Side-chain chemistry of a nanobody against a TetR family regulator

A helical surface that mixes acidic, basic and aliphatic side chains poses an awkward problem: a binder has to cover the greasy parts without stranding a charge away from water. Here the surface belonged to a TetR family transcriptional regulator from Pseudomonadota, and the binder was a nanobody. All structures and binding outcomes came from computer prediction, and none was measured in an assay.

Target: MTTSSARSKASTPSKHPSSTGGAVQSEKARLVLAGARTVFLANGFSAATTDMIQQAAGVSKSTVYSHYPNKEALFVAVVEAECERFLRAVRKPKFPEERLADILNAMALAYLEIVLSRDGLALYRMIAAEAPRFPELGRRFYLAGPAAINNIVAETLEVASSKGELDLGSIGLDSAASLFVNMVRGEAQMQCVMHPDAPASAAQRDRWAKDAVTTFLRAFQKNS

Starting nanobody: QVQLVETGGGLVQAGGSLRLSCAASGSTSGLRAMGWFRQAPGKEREFVATILVALGATYYADSVKGRFTISRDNGKNMVYLQMHSLKPEDTAIYYCAAGKRARPGDINAYDYWGQGTQVTVSS

Structure prediction before any mutation:
Amino acid sequence: MTTSSARSKASTPSKHPSSTGGAVQSEKARLVLAGARTVFLANGFSAATTDMIQQAAGVSKSTVYSHYPNKEALFVAVVEAECERFLRAVRKPKFPEERLADILNAMALAYLEIVLSRDGLALYRMIAAEAPRFPELGRRFYLAGPAAINNIVAETLEVASSKGELDLGSIGLDSAASLFVNMVRGEAQMQCVMHPDAPASAAQRDRWAKDAVTTFLRAFQKNS
Amino acid sequence: QVQLVETGGGLVQAGGSLRLSCAASGSTSGLRAMGWFRQAPGKEREFVATILVALGATYYADSVKGRFTISRDNGKNMVYLQMHSLKPEDTAIYYCAAGKRARPGDINAYDYWGQGTQVTVSS
């Protein structure tokens, strides 16, 4: 027979979203985000409703609103979750052992896995189509995704520069980070967006990443 | 507009352990590095450890490698310095620091400083 035992109380500073049953609340928040992703990719942002998201997630309407006040907040959270997946793939607490080229190649591959995925391509197509009509949505997308990725890359480049491994010259840190990200994404994303029936192979993604890293380092790497 | 508050200092015997905490508040979204410096009486403030905000990479002064561990709780803007195998030479005021640049050992890269917490290691 199953036993029921009292759960340890969690003390939090927030209202109810992180109250009792924190694991259940986290699971419901994940279900809401998964439902939101499905609805946005199938219908676009403008046609999506919180009712559709509630139904796709299989949760109550109050559960959706307890985590996200409106569909714009849900959309931003979907984009932030993609950025968090990138972070998990590249987060490294033991930097001193790795060569800069290996670090950049790992970042490039992690980025391509996100942006060239079926969902990543669909998200890009959706926001590119909707941003002219909804410029605030476009701005929030950019800040939550692309700008966040650029900032993560900029951190890596700044450390390398402080160790004397890079000379970014007059273009500066933020421009160099954006250039790296765009060199990784540029041709790869163009081909995959324009050829939806021909997804990129692992070998092609490896080549795109390697070419971007090689080119970037030829431009900025300082050899002892 | 970043405020840093240290806690956890105190007196400990040589060979002992101590954990320092630093709470960051205010406009923390632009920070790239958080870390610890220390200043013993009559000496210059020196680097101890740094953790980078986005990727979590850690950097340590040679004198503390293997004995100290820096970590961060992203959800609470908390940085911790776990100190083990403490020596009398570790006696100092420990300062939490944060900066907008990812230059771990460069004291000039840290824009914000706490008031410090005393760590005293007795023989």

Numbering is sequential along each chain, with no antibody scheme applied. Initially, the binder's CDR2 (L52 to L55) lay against target V90, R91, I152 and E155, and its CDR3 (R101 to R103) against target E158 and S162. In CDR1, R32 reached target N151, E158 and D174. Each mutant carried one replacement in the incumbent, the best design up to that point.

1. The R103->G mutant, in CDR3, showed greatly reduced predicted binding. The arginine had rested against target S162, and without it the complex could not be modelled reliably. Glycine both removes the side chain and loosens the backbone, and either could have mattered.

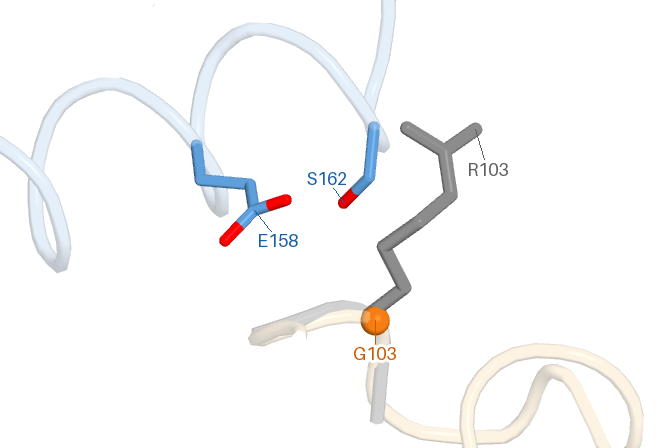
R103->G laid onto the earlier design's pose near target E158 and S162, with the old side chain gray, the new one orange and target residues blue. The close-ups each come from a single predicted structure, whose polar contacts are dashed; the text goes by what most predictions agree on, which may be fewer bonds.

2. The A54->M mutant, in CDR2, was modelled as a stronger binder and became the incumbent. Methionine kept alanine's backbone hydrogen bonds to target R91 and E155 and its contact with I152, while extending to N151 and packing along E155. Its flexible, uncharged chain probably covered more of the helix. Binder L52 and Y59 also picked up target V159, although the R32 salt bridge to target D174 and the V53 hydrogen bond to target E155 dropped out.

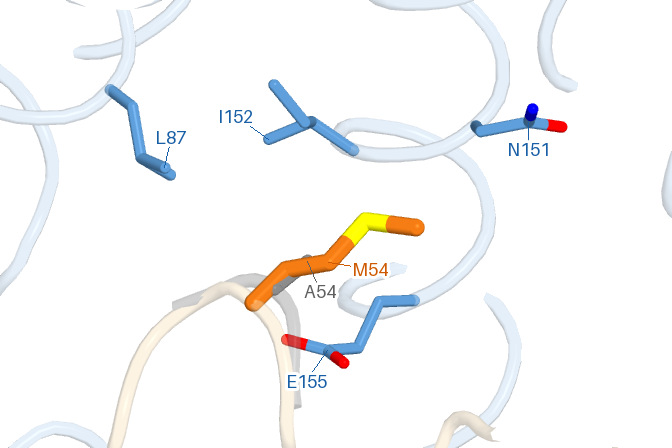
A54->M with target L87, N151, I152 and E155.

3. Between the incumbent and the L55->D mutant, in CDR2, the incumbent was by far the better predicted binder. Leucine had nestled against target V90, I152 and E155, its backbone hydrogen-bonded to E155. Aspartate gave no dependable placement, plausibly because it brought a carboxylate to aliphatic residues and an acidic neighbour.

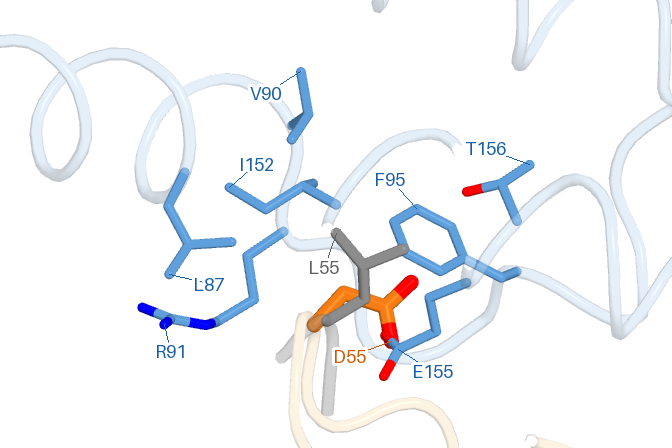
L55->D laid onto the earlier design's pose, with target V90, I152, E155 and nearby residues.

4. For R103->L, the computed change in binding was a large decrease. The incumbent's arginine lay along target E158 and S162, whereas the leucine mutant found no convincing binding mode. Nonpolar bulk was apparently no substitute beside these polar residues.

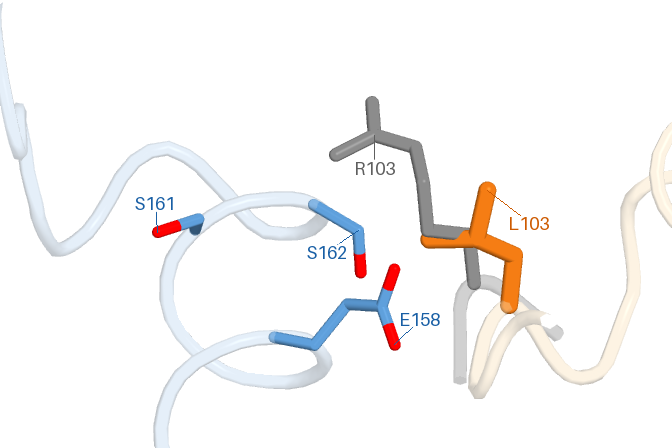
R103->L with target E158, S161 and S162.

5. With R103->P, the nanobody was expected to bind much more loosely. No trustworthy complex emerged to replace the arginine's contacts with target E158 and S162. Since flexible glycine and rigid proline fared alike, losing the arginine seemed a likelier cause than backbone stiffness.

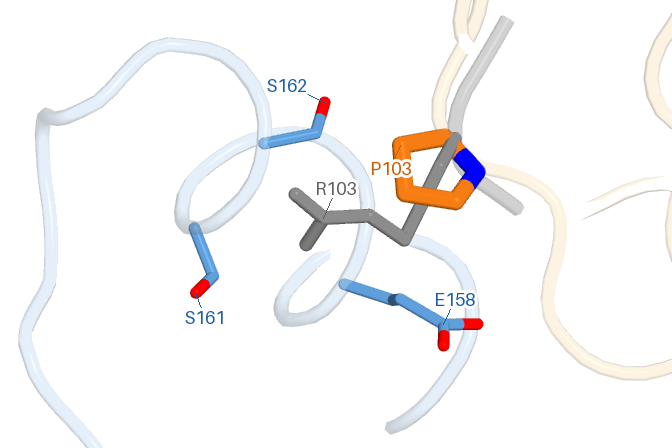
R103->P laid onto the earlier design's pose, with target E158, S161 and S162.

6. A102->G, in CDR3, was predicted to be detrimental to binding. Alanine had touched target E155 and E158, with backbone hydrogen bonds to E158 and V159. Glycine held no lasting contact, and the binder moved, R32 trading target E158 for D174. Even a methyl group may have helped seat this loop.

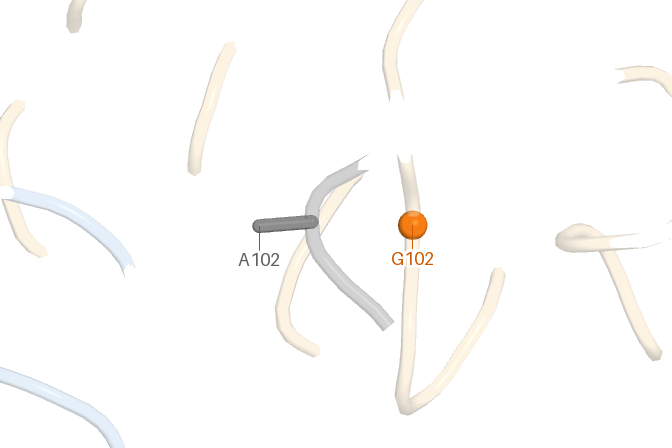
A102->G, with the old binder laid onto the new pose and no target residue close enough to draw.

7. The G56->E mutant, in CDR2, showed improved predicted binding and was carried forward alongside M54. Glycine had made no consistent contact, but glutamate lay against target R91 and formed a salt bridge with it. Pairing that positive charge presumably outweighed the lost contact between binder L52 and target V159.

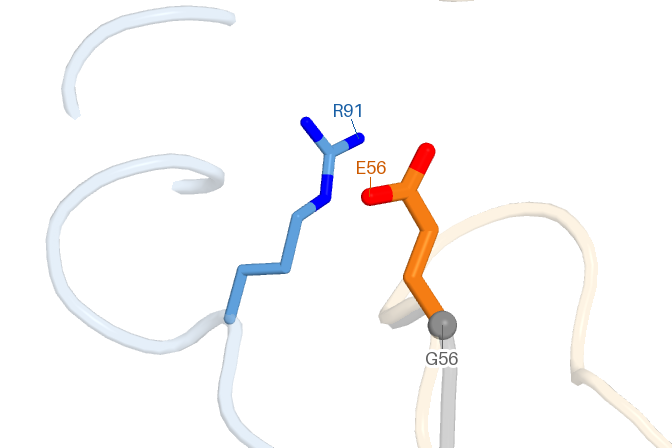
G56->E with target R91.

8. Modelled with the target, the L55->H mutant appeared a far weaker binder. Leucine had been in contact with target V90 and I152, and histidine left the binder's position uncertain. A flat, polar ring was probably a poor match for those branched hydrocarbons.

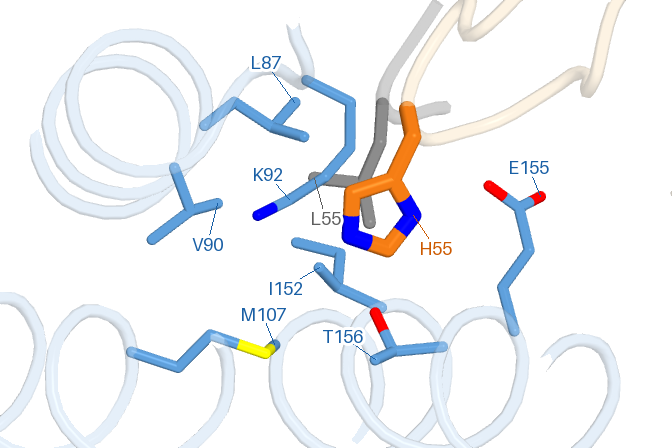
L55->H with target V90, I152, E155 and nearby residues.

9. Of the incumbent and the G30->N mutant, in CDR1, neither was clearly the better predicted binder, so glycine stayed. Neither residue engaged the target consistently. A new contact between binder P104 and target V159 brought no evident benefit.

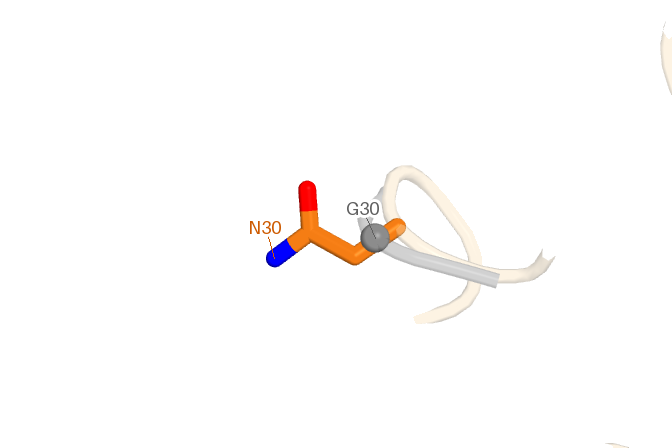
G30->N, with no target residue close enough to draw.

10. For L55->D, now tried with E56 present, predicted binding again fell steeply. Leucine's contacts with target V90 and I152 gave way to an unreliable model. The neighbouring salt bridge evidently could not compensate for an acid in this nonpolar spot.

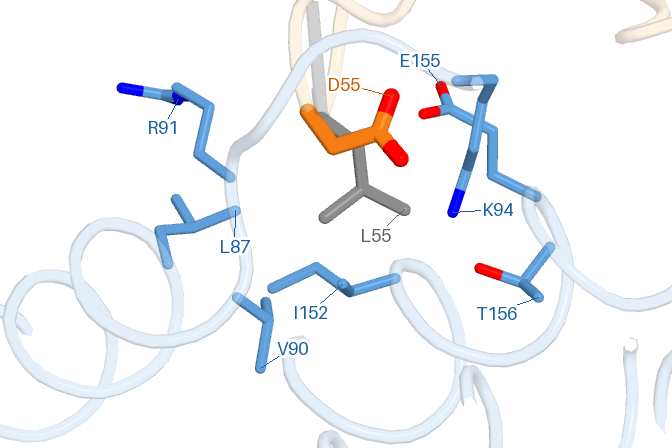
L55->D laid onto the earlier design's pose, with target V90, R91, I152, E155 and nearby residues.

11. With R103->S, the nanobody was expected to bind more loosely. Where arginine had spanned target E158 and S162, serine only grazed S162. The penalty was milder than for glycine, leucine or proline, suggesting that polarity helped but did not replace arginine's reach or charge.

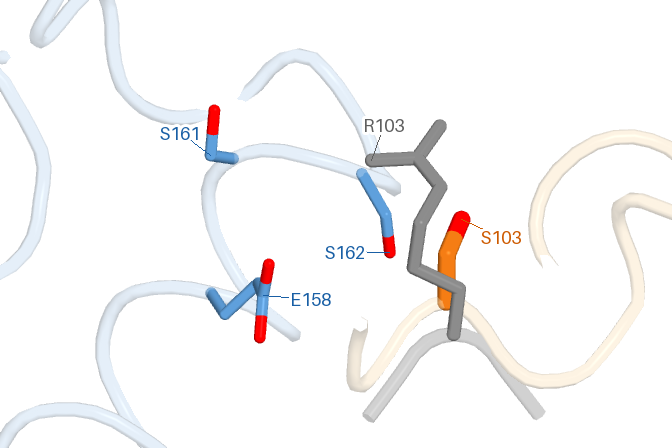
R103->S with target E158, S161 and S162.

12. A102->R was likely detrimental to binding, according to the prediction. The binder repositioned, giving up alanine's hydrogen bonds to target E158 and V159. Arginine met target A154, E155 and L173, hydrogen-bonded to N151 and formed a salt bridge with D174. Meanwhile binder R32 lost its salt bridge to target E158, E56 its packing against target R91, and R103 its contact with target S162. The new polar bonds may not have repaid the cost of partly burying a charge.

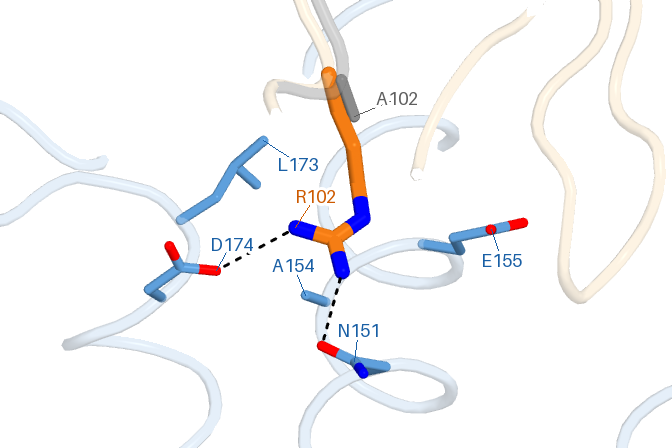
A102->R, with the old binder laid onto the new pose, beside target N151, A154, E155, L173 and D174.

13. The A102->N mutant showed sharply reduced predicted binding. Alanine had fitted against target E155 and E158, but asparagine yielded no credible complex. Its amide may have lacked hydrogen-bond partners, though there were no dependable contacts to check this against.

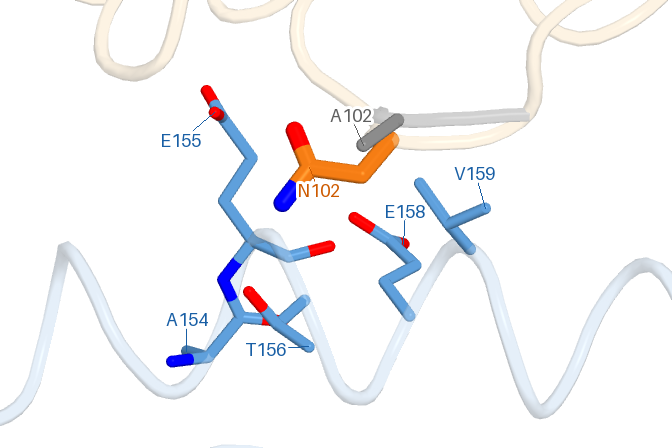
A102->N laid onto the earlier design's pose, with target A154, E155, T156, E158 and V159.

14. The A102->L mutant was modelled as a stronger binder and joined M54 and E56 in the incumbent. The binder shifted, and leucine exchanged alanine's hydrogen bonds for contacts with target A154, E155 and L173. Binder L55 gained target T156, Y59 gained target S162, and P104 gained target E158. Binder R32, E56 and R103 lost the same contacts as in the arginine mutant, so the advantage plausibly came from covering the patch with an uncharged, nonpolar side chain.

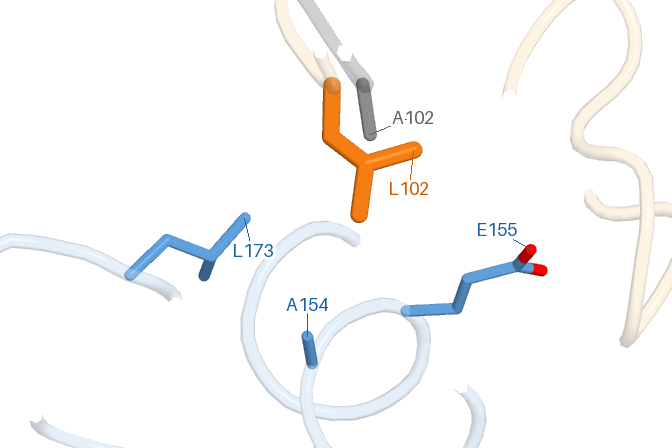
A102->L, with the old binder laid onto the new pose, beside target A154, E155 and L173.

15. Between the new incumbent and its L55->H mutant, the prediction heavily favored the incumbent. This time histidine could be placed, with the binder displaced. It kept target V90, E155 and T156 and reached V159, but lost R91 and I152, while binder V53 lost a restored hydrogen bond to target E155. The ring apparently could not sit against I152 as leucine had.

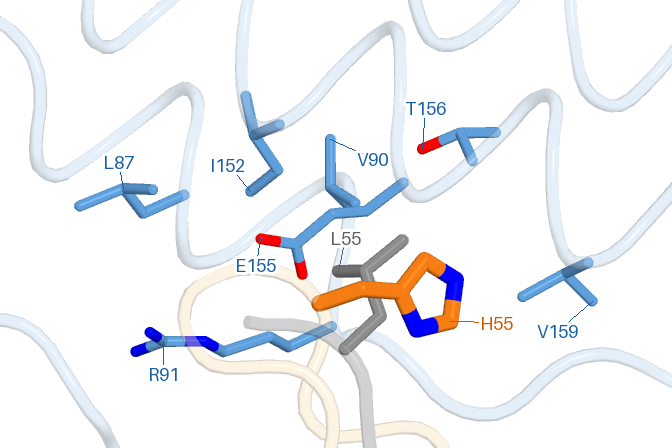
L55->H with target V90, I152, E155, T156, V159 and nearby residues.

16. For M54->R, the computed change in binding was a large drop. The nanobody docked differently, with arginine forming a salt bridge to target E155 and a hydrogen bond to the N151 backbone. Gone were methionine's contact with target I152 and its backbone hydrogen bonds to R91 and E155. Charge pairing seemed a poor trade for that seating.

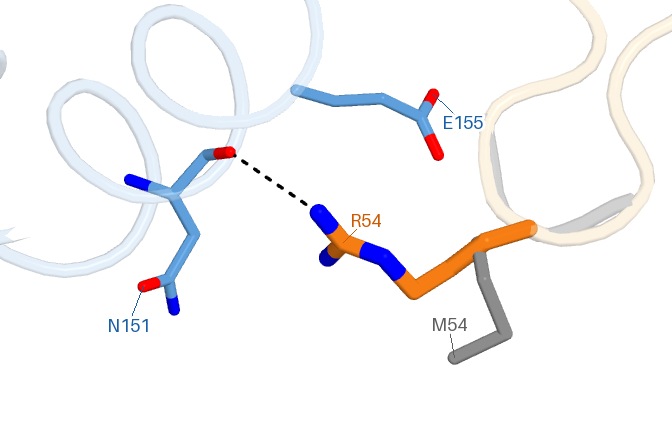
M54->R, with the old binder laid onto the new pose, beside target N151 and E155.

17. With P104->A, in CDR3, the nanobody was expected to bind more loosely. Proline had leaned on target E158, which alanine scarcely reached. The ring probably supplied contact surface and may also have held the loop in shape.

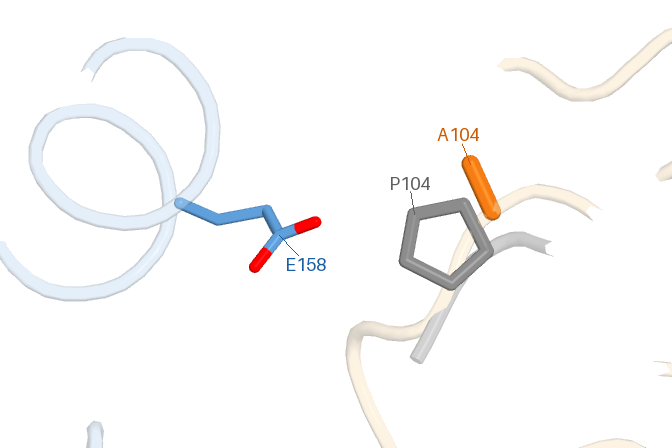
P104->A with target E158.

The best design overall was mutant 14, combining A54->M, G56->E and A102->L. It was predicted to bind far better than the starting nanobody, though its modelled interface was only moderately confident.

Final nanobody: QVQLVETGGGLVQAGGSLRLSCAASGSTSGLRAMGWFRQAPGKEREFVATILVMLEATYYADSVKGRFTISRDNGKNMVYLQMHSLKPEDTAIYYCAAGKRLRPGDINAYDYWGQGTQVTVSS

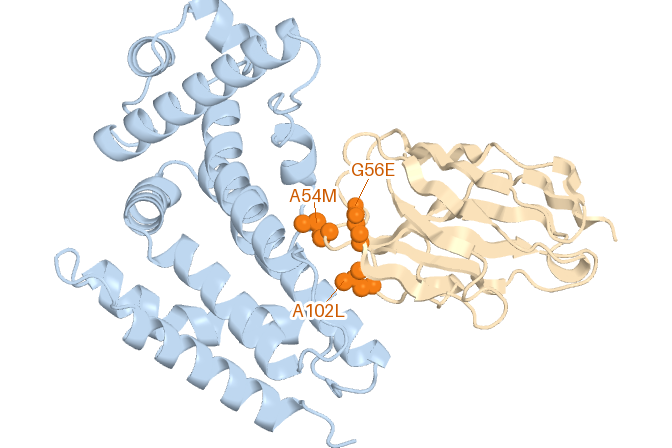
The final complex, with the target pale blue, the binder pale orange and side chains that differ from the start as orange spheres.

The predictions favored nonpolar side chains around target E155, with CDR2 backbone hydrogen bonds anchoring that glutamate. On the binder, this meant methionine at 54 and leucine at 55 against target I152 and V90, and leucine at 102 against target A154 and L173. Binder E56 paired with target R91, R32 paired with target D174, and P104 covered target E158. Arginine was preferred at binder position 103, though it was tested only before A102->L took it off target S162.

The predictions argued against aspartate or histidine at binder position 55, arginine at 54, glycine, asparagine or arginine at 102, and trimming P104 to alanine. Despite the target's acidic residues, new arginines made salt bridges yet lowered predicted binding. The one added charge that helped was the glutamate facing target R91.